Mutating a minibinder against PTS sugar transporter subunit IIB

The target is PTS sugar transporter subunit IIB from Clostridium.

Target sequence: MKIIIFCAAGNTARLLVEKMEIEAEARGLDIYIKIFLEGQIEKQVDELDLVLIAPEIAYILPKVKEIYEPEGIPVDVISAVDFSVVNGEKVLNFALDLLEEKEIYC

Starting binder sequence: DEEEEIIDLIFDFFRDTRDFIKRLERELRELEANGDSPAGREEIEELRDRIYYARRSMYTSINAILNALTEDDDEETRERIRRRLEELLARA

All structures and changes in binding described here come from computation, and none has been measured.

The first step mutates the binder from E to Q at position 86, and predicted affinity stays about the same. Neither side chain makes a lasting contact with the target from this site in the third helix, which probably explains why the charge is dispensable. The binder's I65 picks up a contact with the target's A80, to no clear benefit. The starting design remains the template, the best design so far on which each mutation is made.

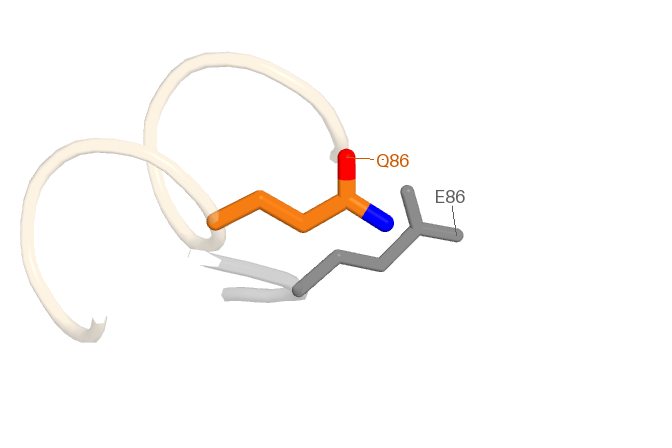
E to Q at position 86, with the old side chain gray and the new one orange; target residues, blue in the close-ups, are too distant to appear here. Here and below, any dashes link polar atoms that lie close in one sampled model; only those that persist from model to model count as bonds in the text.

Next comes I to D at position 10, in the binder's first helix. Predicted affinity decreases sharply. The isoleucine lies against the target's V85, whereas the aspartate variant cannot be placed reliably on the target. A charge beside a nonpolar side chain is likely costly, and I10 stays.

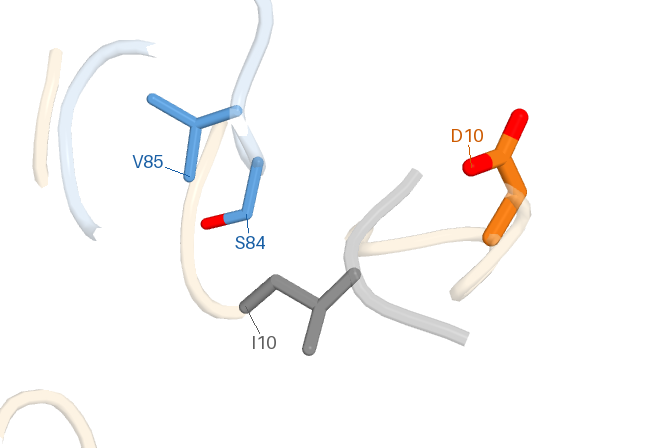
I to D at position 10, overlaid on the template's pose, with target residues S84 and V85.

With F to L at position 13, also in the first helix, there is a large decrease in predicted affinity. The phenylalanine touches the target's P55, E56, F83 and S84; with leucine, the binding arrangement becomes uncertain. Leucine is hydrophobic too, so the size and flat shape of the ring seem to matter. The mutation is dropped.

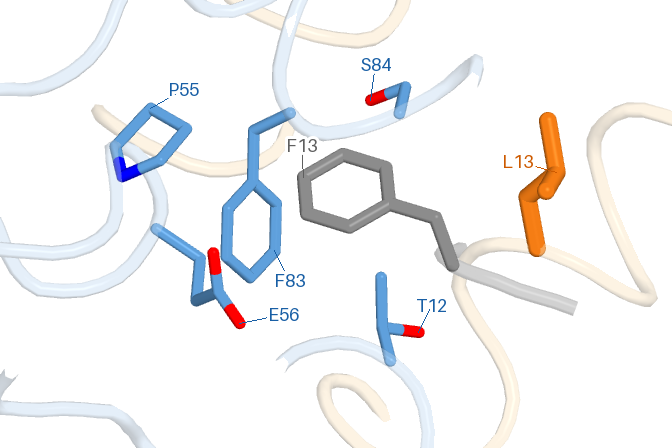
F to L at position 13, with target residues T12, P55, E56, F83 and S84.

In the binder's second helix, Y to W at position 53 leaves predicted affinity essentially unchanged. Both rings rest against the target's Y59, and the larger one finds no additional partner. The template keeps its tyrosine.

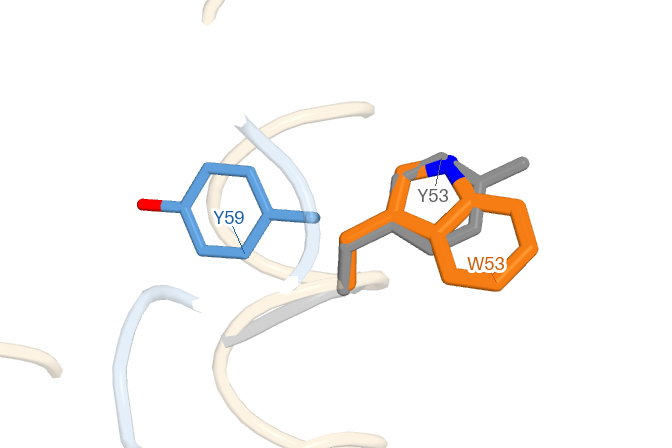
Y to W at position 53, beside the target's Y59.

Changing F to M at position 20 decreases predicted affinity greatly. From the first helix, the phenylalanine reaches the target's loop residues A8 and I57, while the methionine variant has no dependable modelled placement. A flexible chain may fill this space less well than a rigid ring, and F20 is retained.

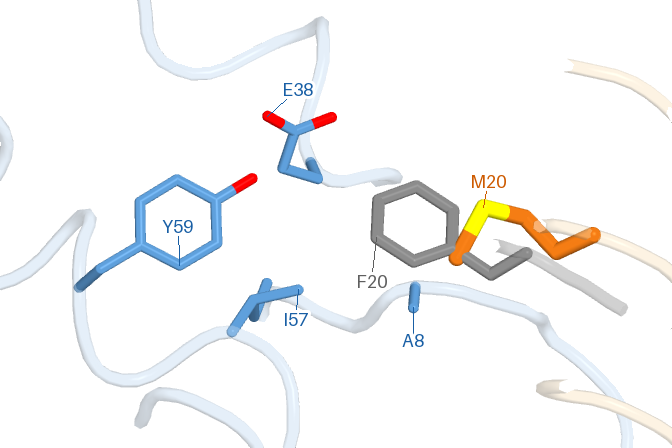
F to M at position 20, with target residues A8, E38, I57 and Y59.

The next step is S to H at position 57, and predicted affinity decreases steeply. The small serine on the second helix sits against the target's E56. With histidine no trustworthy complex emerges, plausibly because the ring does not fit where the proteins come so close. Serine stays.

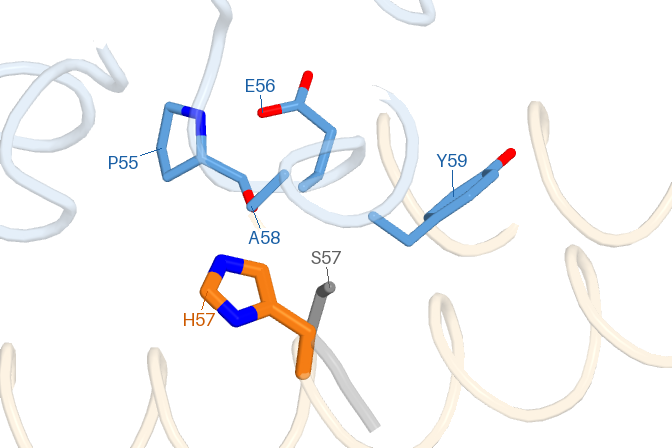
S to H at position 57, with target residues P55, E56, A58 and Y59.

For D to N at position 16, in the first helix, predicted affinity decreases. The aspartate touches the target's N11 and forms a hydrogen bond with it; asparagine keeps the contact but loses the bond. Since the two are nearly the same size, the charged carboxylate is probably the better acceptor here. The template is unchanged.

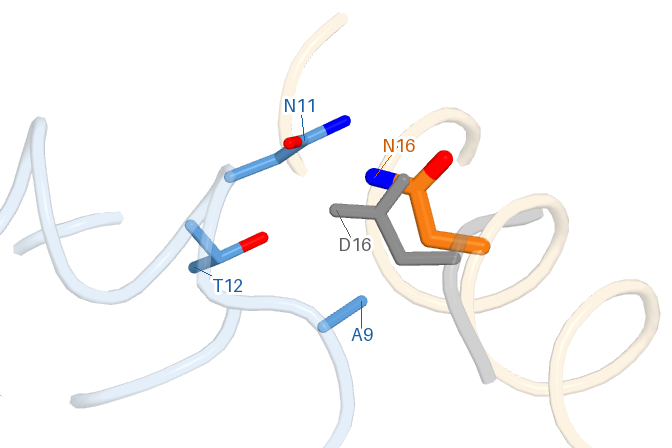
D to N at position 16, with target residues A9, N11 and T12.

Y to H at position 53 makes no appreciable difference to predicted affinity. Histidine meets the target's Y59 as tyrosine does, suggesting that a smaller, more polar ring is enough. The contact between binder I65 and target A80 appears again, but the mutation is not kept.

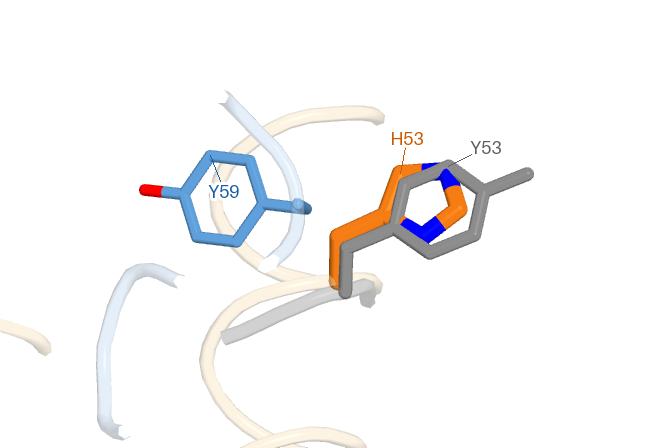
Y to H at position 53, beside the target's Y59.

After D to S at position 12, predicted affinity is about level with that of the template. This aspartate in the first helix only grazes the target's T12, and serine has no persistent partner. There seems to be little to lose at this edge of the interface, and D12 remains.

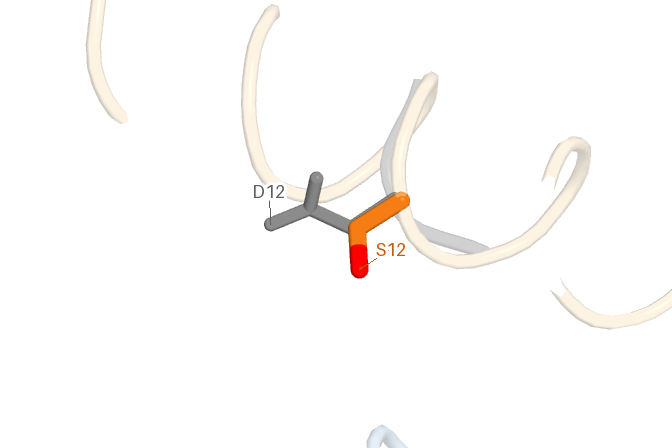
D to S at position 12, with no target residue near enough to be drawn.

Y to F at position 53 also leaves predicted affinity where it is. The ring still lies against the target's Y59, so the hydroxyl appears unnecessary. All the rings tried here behave alike, and tyrosine stays in the template.

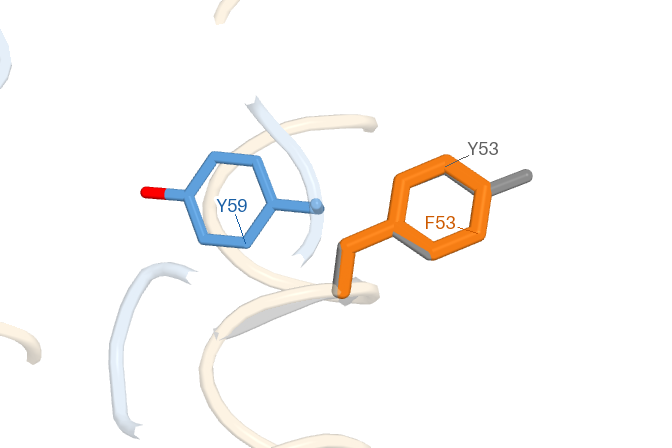
Y to F at position 53, beside the target's Y59.

Mutating F to R at position 13 brings a large decrease in predicted affinity. The ring's contacts with the target's P55, E56, F83 and S84 give way to a complex that cannot be modelled with any certainty. Arginine could in principle pair with E56, but a flexible, charged chain seems a poor substitute among the other neighbours. It is discarded.

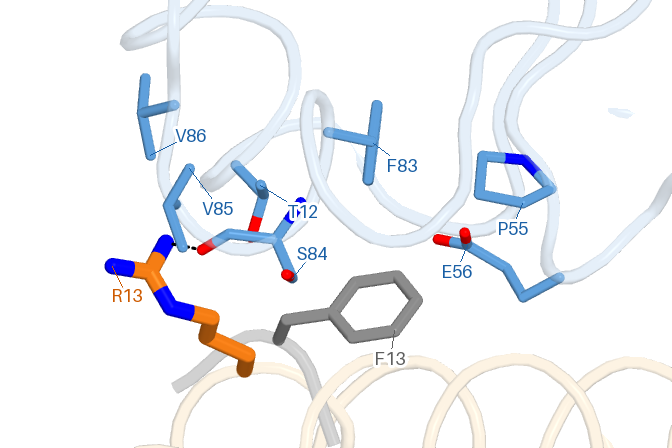
F to R at position 13, with target residues T12, P55, E56 and F83 to V86.

When the mutation is R to F at position 50, predicted affinity decreases heavily. The arginine, on the second helix, forms a salt bridge with the target's E38. Phenylalanine cannot pair with a carboxylate, and the variant has no reliable placement. The charge pair probably helps to position the binder, and R50 is kept.

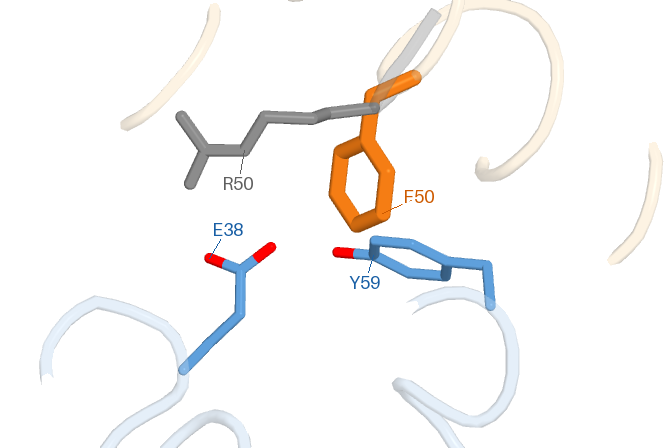
R to F at position 50, overlaid on the template's pose, with target residues E38 and Y59.

A to M at position 54, one turn along the second helix, increases predicted affinity greatly. Alanine touches the target's Y59, whereas methionine reaches to the target's A8 and E56. Nearby contacts shift as well: binder F20 trades target I57 for A9, and binder M58 now meets target E56. The long, adaptable side chain likely fills space between the target's loops that alanine leaves empty. This variant becomes the template.

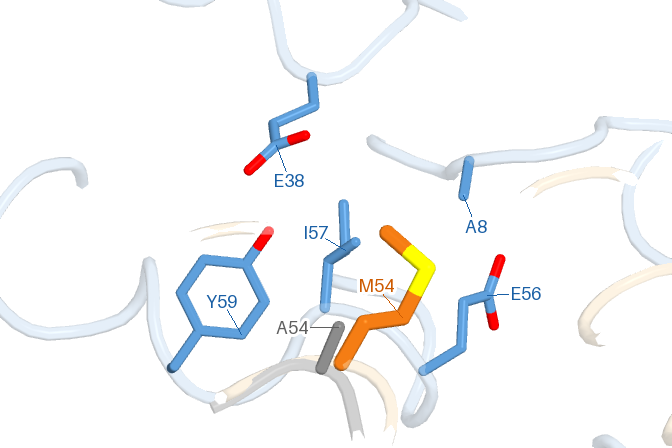
A to M at position 54, with target residues A8, E38, E56, I57 and Y59.

On this template, F to N at position 13 decreases predicted affinity sharply. The phenylalanine here contacts the target's T12, E56, F83 and S84. Asparagine forms hydrogen bonds with T12, E56 and S84 and still touches F83, and binder M54 gains target I57. However, the binder's L9, M58 and A68 lose their contacts with the target's V85, E56 and V81, respectively. New hydrogen bonds apparently cannot make up for a missing ring and looser packing around it, so F13 stays.

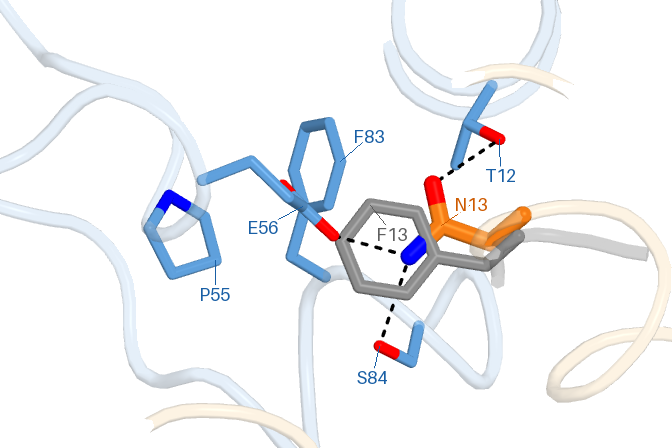
F to N at position 13, with target residues T12, P55, E56, F83 and S84.

With L to E at position 9, in the first helix, predicted affinity decreases. Leucine covers the target's V85 and V86, but glutamate keeps only V85. As at position 10, a carboxylate seems ill suited to this nonpolar patch. Leucine is retained.

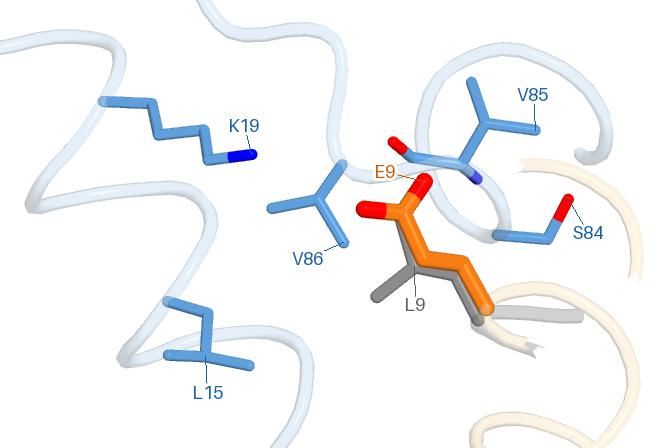
L to E at position 9, with target residues L15, K19, S84, V85 and V86.

The step from D to L at position 16 produces a large decrease in predicted affinity. In the current template the aspartate lies against the target's N11; with leucine, it is unclear how the binder would sit. Taken with the asparagine result, this suggests a polar site that prefers a carboxylate and tolerates a hydrocarbon least. The mutation is rejected.

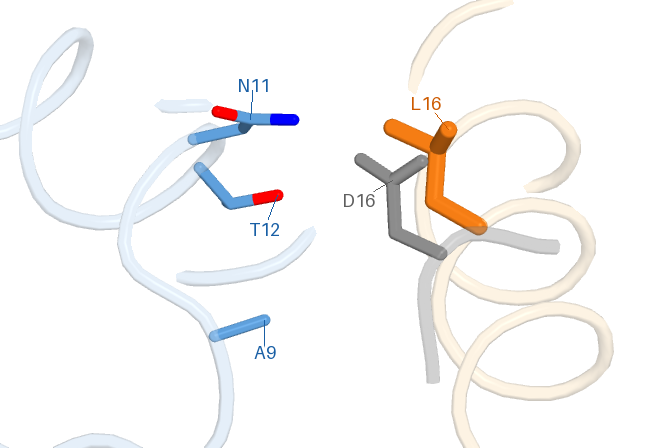
D to L at position 16, with target residues A9, N11 and T12.

For F to H at position 20, predicted affinity increases. Phenylalanine touches the target's A8 and A9. Histidine keeps the A8 contact and adds hydrogen bonds to the A8 backbone and to the target's E38. The binder's F13 and D16 now touch target A9, and D16 gains a hydrogen bond to the backbone of target G10. Unlike methionine, histidine preserves a flat ring, and its nitrogens probably satisfy polar groups that phenylalanine cannot. This variant becomes the template.

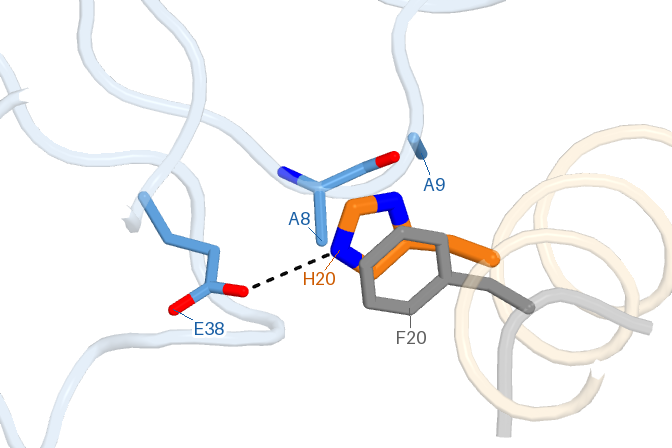
F to H at position 20, with target residues A8, A9 and E38.

The best design overall therefore carries A to M at position 54 and F to H at position 20. Its predicted affinity is much higher than that of the starting design, and its interface is modelled with confidence.

Final binder sequence: DEEEEIIDLIFDFFRDTRDHIKRLERELRELEANGDSPAGREEIEELRDRIYYMRRSMYTSINAILNALTEDDDEETRERIRRRLEELLARA

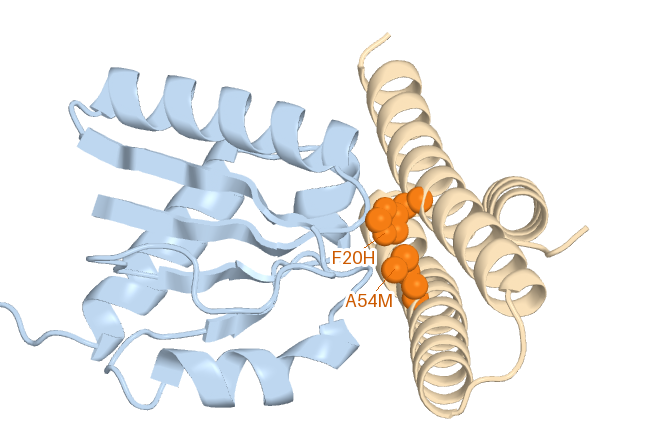
The whole final complex, with the target pale blue, the binder pale orange and the mutated side chains at positions 20 and 54 as orange spheres.

For this target, the predictions favor a binder whose first helix combines hydrophobic contacts with well-placed polar groups. Positions 9 and 10 suit nonpolar side chains against the target's V85 and its neighbours, and position 13 favors phenylalanine among the target's T12, E56, F83 and S84. Position 16 favors aspartate, which in the final model forms hydrogen bonds with the target's N11 and T12 and with the backbone from G10 to T12. Position 20 does best with histidine, a ring that can bond to both the target's A8 backbone and E38.

On the second helix, the predictions favor arginine at position 50 to pair with the target's E38, methionine at 54 to reach in beside the target's A8 and I57, and a small residue at 57 against the target's E56. Position 53 accepts each of the aromatic rings next to the target's Y59, and positions 12 and 86 tolerate the neutral replacements tried. The changes to avoid are acidic residues at 9 and 10, loss of the ring at 13 or 20, loss of the charge at 16 or 50, and added bulk at 57.